Scientist: The target is sporulation protein YqfC, from the Terrabacteria group: MKKVKGFFSKVNEVKDEMFLNVEKITILNRKQVFIQNYDEVEEIKEEYIKLRNIVVTGKLLRIKTIIKYFLEIVGDIEDIKLLGDKNE

The starting binder is a nanobody: QVQLQESGGGLVQPGGSLRLSCAASGRSISGYAMSWFRQAPGKEREFVAVALAESGLTFYADSVQGRFTVSRDDAKNTVYLQMNSLKPEDTAVYYCAIHRVLPDGEPVEYWGQGTQVTVSA

Co-folded model of the target and the binder:
């Protein structure tokens, strides 16, 4: 099923889903980042992993788990930058 | 190479509980993330929960947080979903999945055939 732009269609069918599918970022011990409801993964490097709206920067980064709507990044986490100012 | 069989679905009243099981065969689930997804009629399949292998951590969709609990028993090669305080909007086919990242970085996943859960008065 192709993803349709604008998740909002009819209020009574999708409204609660829209407000419940908030992106959540969990960081543990500077070694793991979990992103729920992540946007598209754009680049994967050992020094950074870039999503459309988030850049995780560090050393020896890799994706350990990737599931639709759930992402785990591991490595030495140094910085997490939020890029939402252009897409808001 | 891996086969997943869900069970435990059925008809239940609002406020009730069900426990789903997902038995894996052909490969050990040890070391792999295991997840539950669901698909209601006319809607896209949505994430419900994930149980990570090594950390023991679990994560949930907002819509089920606090009501559902995912767990795994690697010795029995089985993952479970305990569903409490069920609501009509939980009505869906529930799918279990196993997730891998190959050494070259490629993601691979396998899905079960699903089990129906119906919550109605």
């Amino acid at each position: 099923m192709k993803k349709v732009k604008g998740f909002f269609s009819k209020v009574n069918e999708v409204k609660d889903e829209m407000f419940l599918n908030v992106e959540k970022i969990t960081i543990l011990n500077r070694k793991q980042v979990f992103i729920q409801n992540y946007d598209e993964v754009e680049e994967i490097k050992e020094e950074y992993i870039k999503l459309r709206n988030i850049v995780v920067t560090g050393k020896l980064l890799r994706i350990k788990t990737i599931i639709k709507y759930f992402l785990e990044i591991v490595g030495d986490i140094e910085d997490i930058k939020l890029l939402g100012d252009k897409n808001e | 190479q891996v086969q997943l069989q869900e069970s435990g679905g059925g008809l239940v009243q609002p406020g009730g509980s069900l426990r789903l099981s997902c038995a894996a065969s052909g490969r050990s689930i040890s070391g792999y993330a295991m997840s539950w997804f669901r698909q209601a009629p006319g809607k896209e399949r949505e994430f419900v929960a994930v149980a990570l292998a090594e950390s023991g951590l679990t994560f949930y969709a907002d819509s089920v947080q606090g009501r559902f609990t995912v767990s795994r028993d690697d010795a029995k090669n089985t993952v479970y979903l305990q569903m409490n305080s069920l609501k009509p909007e939980d009505t869906a086919v529930y799918y279990c999945a196993i997730h891998r990242v190959l050494p070259d970085g490629e993601p691979v996943e396998y899905w079960g055939q699903g089990t129906q859960v119906t919550v109605s008065a």

Where do they meet?

Colleague: Mostly along the target's strands. Numbering each chain sequentially, without an antibody scheme, the binder's CDR2 residues V50, L52, L57 and F59 cover the patch around target F34 and F70. Binder F37, F47, H99 and P107 lie along target I66 to Y69, while binder E54 and D62 form salt bridges with target K64 and K24. All structures and outcomes here are model predictions, untested by experiment.

Scientist: Does the E54D, V108D mutant hold on to the target more tightly?

Colleague: Seemingly yes, in the model, and it becomes the parent sequence. The shorter D54 keeps the salt bridge with target K64, and position 108 has no steady contact before or after. Binder L52 and V101 gain contacts with target T65 and I66, respectively, suggesting a closer fit, though neither change can be credited alone.

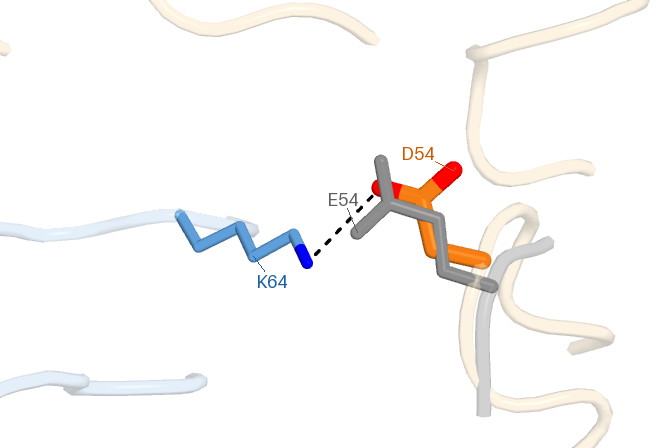
E54D is shown beside target K64, with the old side chain gray, the new one orange and the target's residue blue. In every panel, a dashed line is a polar contact in that particular model; the text counts only contacts that most of the models share.

Scientist: Where does the L52P, S55T, P107I mutant stand relative to the parent sequence?

Colleague: Ahead in predicted binding, so all three changes carry forward. The pose shifts, with P52 still against target F34 and F70 and T55 reaching target L28. I107 keeps target I66 and adds K2, K3, V4 and F7. Binder I107 and V101 also form backbone hydrogen bonds with target K2 and K64. Unlike proline, isoleucine has a backbone NH to donate, which may help CDR3 pair with the target.

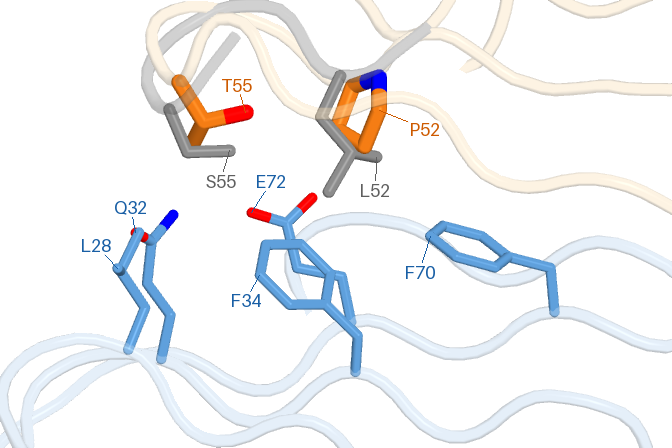
L52P and S55T are shown near target L28, F34 and F70, with the old binder laid onto the new pose.

Scientist: Are G31N, T55L and I107F together expected to increase affinity?

Colleague: No; a large decrease is expected. F107 touches target I63 and I66 but gives up the target's N-terminal segment, and L55 loses target L28. N31 has no steady partner. Binder V101 also loses its backbone bond, so the bulky ring may be displacing CDR3.

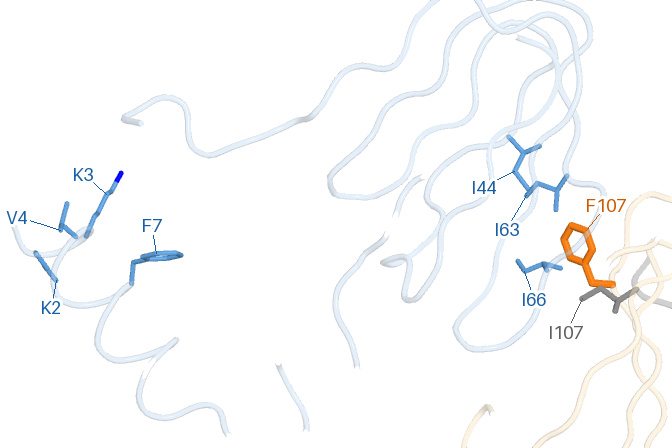
I107F is shown with target K2, V4, F7, I63 and I66.

Scientist: Do H99N, I107L and D108L make the association less stable?

Colleague: Yes, it is predicted to become less stable. N99 stays against target I67 and adds a hydrogen bond to the target's I66 backbone. But L107 only grazes I66, losing the N-terminal contacts, and position 108 lets go of target M1. Binder R100 also approaches target R62, a potentially repulsive pairing.

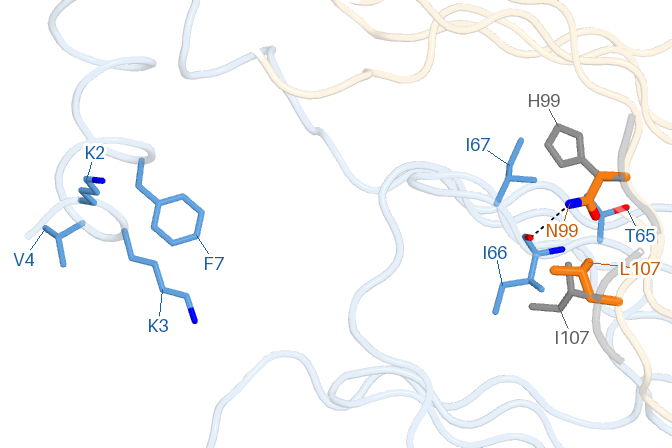
I107L and H99N are shown with target K2, V4, F7, I66 and I67.

Scientist: Does the T55L, L57N, I107L mutant grip more tightly?

Colleague: Seemingly not; its modelled grip loosens greatly. In the parent sequence, T55 meets target L28, L57 meets target F34, and I107 holds the target's N-terminus. Polar asparagine may be a poor cover for F34, but the mutant has no reliable pose from which to read a cause.

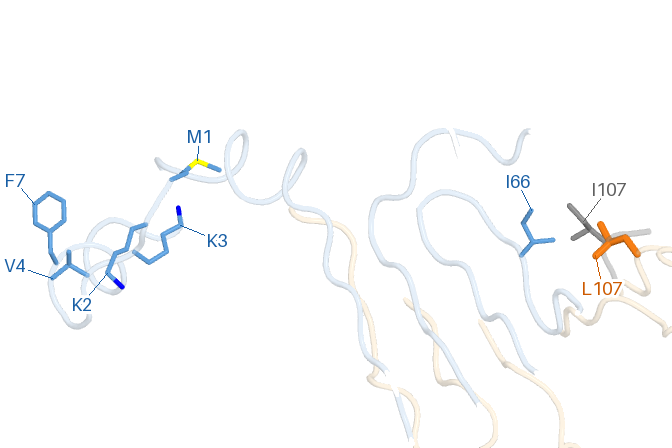
I107L is shown with target M1 to V4, F7 and I66.

Scientist: How does the S35T, T55N, G105F mutant compare with the parent sequence?

Colleague: It falls far behind in predicted binding. T35 rests more fully on target I67, but N55 loses target L28. F105 only brushes target I44, whereas glycine made a backbone hydrogen bond with target V4. The pose shifts and binder D54 loses its salt bridge. Glycine may allow a loop shape that larger residues resist.

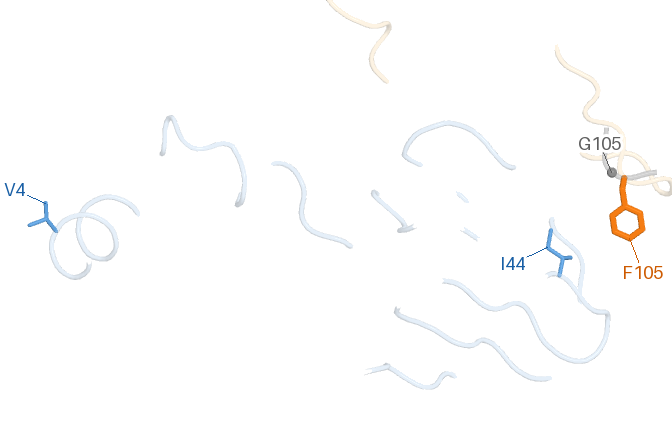
G105F is shown with target V4 and I44.

Scientist: Should V50F, R100H and E106Q raise affinity?

Colleague: No; a steep drop is expected. F50 extends from target F70 to F34 and T65, but binder P52 loses F70, L57 loses F34 and D54 loses its salt bridge. The ring plausibly crowds out its neighbours. Position 100 still just grazes target K64, and Q106 drops target M1.

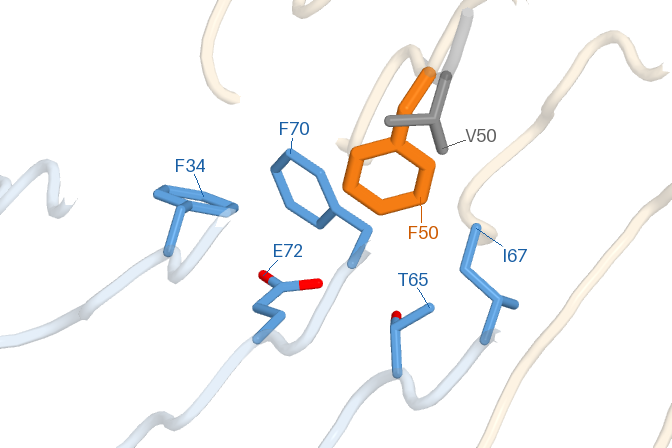
V50F is shown among target F34, T65, I67, F70 and E72.

Scientist: Do F59Y and G105T destabilize the association?

Colleague: Yes, predicted stability falls sharply. Y59 retains target F34, Q36 and F70 but loses T26, while binder L57 moves from target F34 to L28. T105 lacks glycine's backbone bond to target V4. The added hydroxyl at 59, the lost flexibility at 105, or both could be responsible.

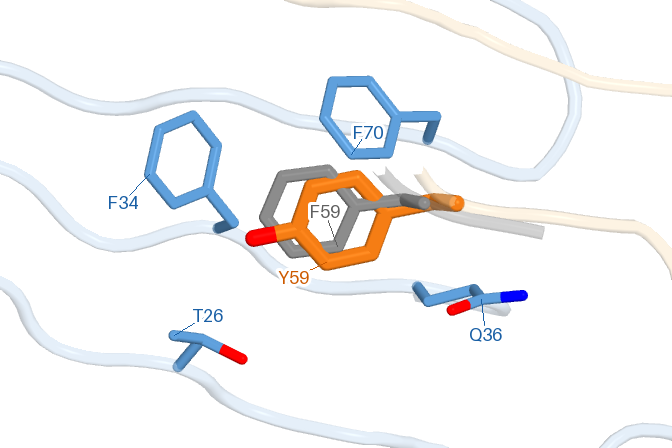
F59Y is shown with target T26, F34, Q36 and F70.

Scientist: Does the H99L, D108L mutant hold the target more firmly?

Colleague: Seemingly not; its computed hold is much weaker. H99 lies against target I67 in the parent sequence, and D108 against target M1. The mutant cannot be placed with confidence, so contacts do not explain the loss.

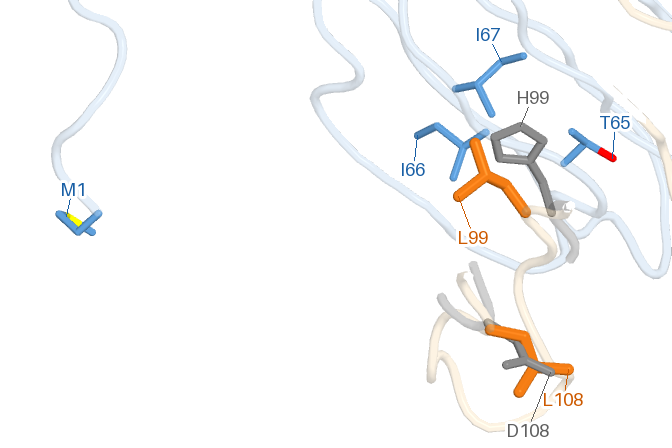
H99L and D108L are shown with target M1, T65, I66 and I67.

Scientist: Where do A33M, P52K and H99F leave the binder?

Colleague: Far behind the parent sequence in predicted binding. The original residues sit against target T65, the F34 and F70 pair, and I67, respectively. All three replacements are larger, and lysine brings charge to an aromatic patch. Crowding is plausible, but the new pose is too uncertain to tell.

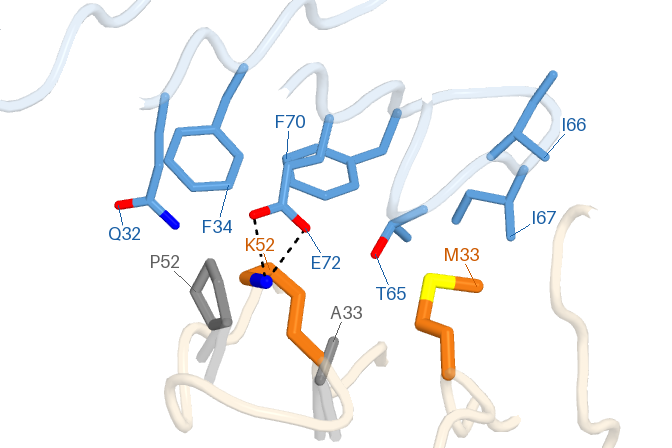
P52K and A33M are shown near target F34, T65, I67 and F70.

Scientist: Are V101L and I107L expected to increase affinity?

Colleague: No; a decrease is expected. L101 keeps the backbone bond to target K64 and the packing with I63, but no longer packs against target V4, K64 or T65. L107 has no lasting contact. Valine and isoleucine branch next to the backbone and favor extended chains, which may suit this pairing better than leucine does.

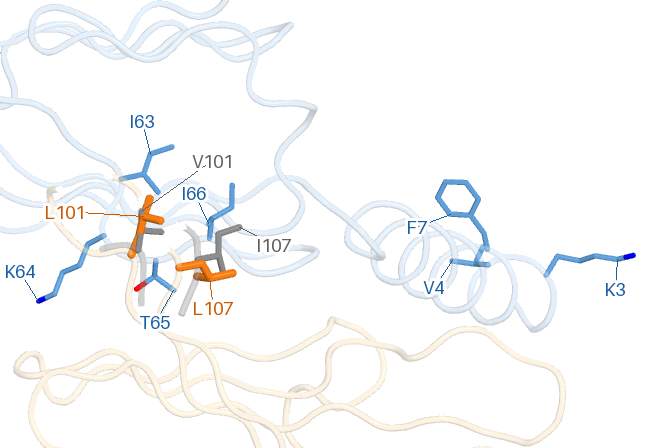
V101L and I107L are shown with target V4, F7 and I63 to I66.

Scientist: Do P52W and F59Y make the complex less stable?

Colleague: Yes, much less stable in the model. W52 adds target T65, I67 and E72 to proline's contacts, but Y59 keeps only target F70. The binder's framework loses salt bridges from E44 to target K68 and from D62 to target K24, plus Y60's backbone bond to target Q36. Tryptophan may gain its contacts by levering the framework away.

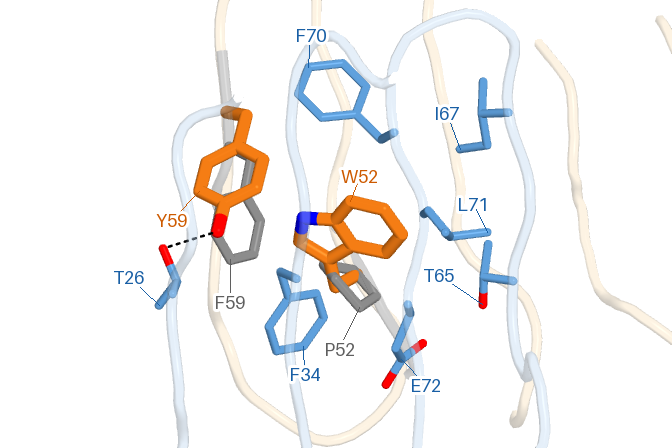
F59Y and P52W are shown with target T26, F34, T65, I67, F70 and E72.

Scientist: Does the V101L, L102T, G105F mutant hold on more tightly?

Colleague: Seemingly not; its predicted grip is far looser. L101 touches target I63 and I66, and F105 reaches target I44, but their backbone bonds to target K64 and V4 are gone. Position 102 has no steady contact either way. The new hydrophobic contact apparently cannot replace backbone pairing.

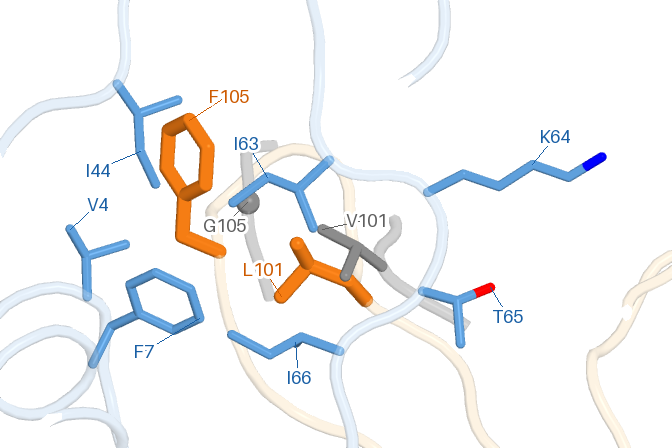
V101L and G105F are shown with target V4, I44 and I63 to I66.

Scientist: Where does the H99N, E106R mutant stand?

Colleague: About level in predicted binding, so the parent sequence stays. N99 keeps target I67 and hydrogen bonds to the target's I66 backbone, while R106 loses target M1. Both changes may be tolerated, or their effects may cancel.

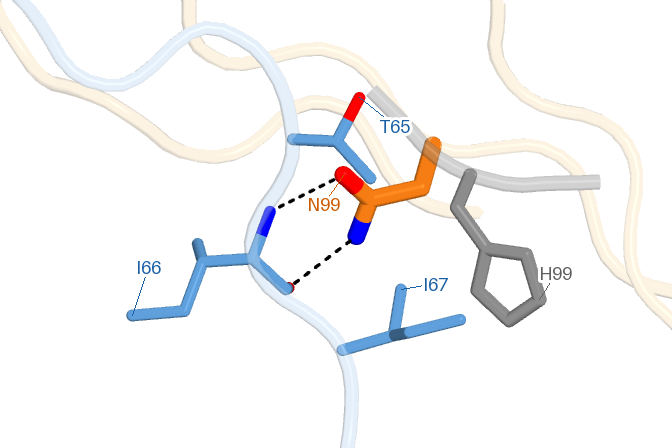
H99N is shown with target T65, I66 and I67.

Scientist: Should E106R with E109W improve affinity?

Colleague: No; a large decrease is expected. W109 trades a salt bridge with target K2 for glancing contact with target I66 and I67. Binder V101 loses its backbone bond and E44 its salt bridge. Since E106R also appears in the level mutant, E109W is the likelier cause.

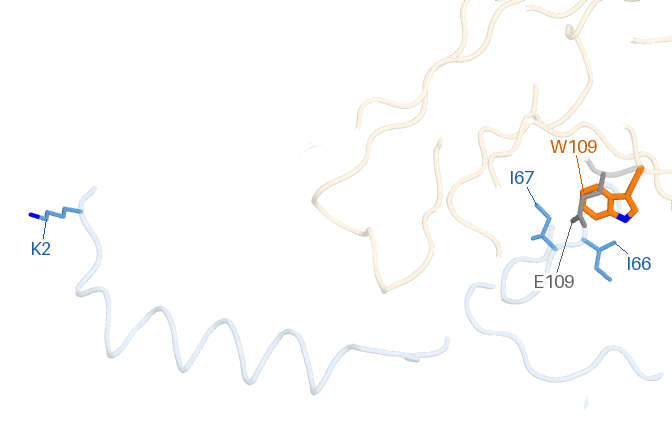
E109W is shown with target K2, I66 and I67.

Scientist: Do G31D, M34A and P103L make the association less stable?

Colleague: No, it is predicted to become more stable, and these changes are kept. L103 lies against target R62, where proline had no steady contact, perhaps using the hydrocarbon stretch of the arginine. Binder D31 and A34 have no steady target partners, and T55 loses target L28. L103 is the visible gain, but indirect help from the other two remains possible.

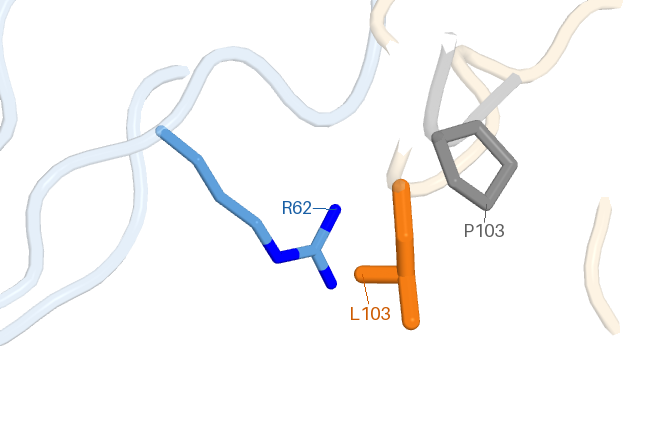
P103L is shown beside target R62.

Scientist: Which design is best overall?

Colleague: The one combining G31D, M34A, L52P, E54D, S55T, P103L, P107I and V108D, predicted to bind far better than the start: QVQLQESGGGLVQPGGSLRLSCAASGRSISDYAASWFRQAPGKEREFVAVAPADTGLTFYADSVQGRFTVSRDDAKNTVYLQMNSLKPEDTAVYYCAIHRVLLDGEIDEYWGQGTQVTVSA

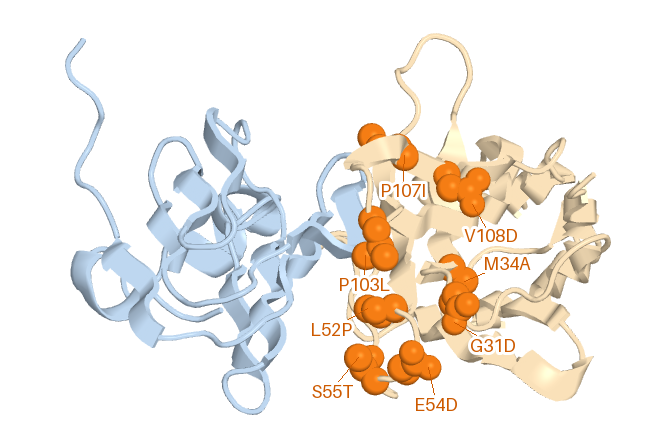
The final complex is shown with the target pale blue, the binder pale orange and side chains that differ from the start as orange spheres.

Scientist: What does this target want from a binder?

Colleague: The predictions favor a snug hydrophobic cover for target F34 and F70, made of compact V50 and P52 alongside L57 and F59. Binder A33, F37, F47 and H99 line target T65 to Y69, with asparagine apparently tolerable at 99. Acidic binder residues at 54 and 62 meet target K64 and K24.

In CDR3, they favor valine at 101 pairing with the target's K64 backbone, leucine at 103 against target R62, glycine at 105, isoleucine at 107 against target I66, and probably glutamate at 109. Contacts with the target's N-terminus are less certain, as they are not among the final design's steady ones.

They disfavor large rings at binder positions 50, 52, 105, 107 and 109, tyrosine at 59, and leucine at 101 or 107, though each appears only alongside other changes. Added bulk fares poorly when it comes at the cost of backbone hydrogen bonds or salt bridges.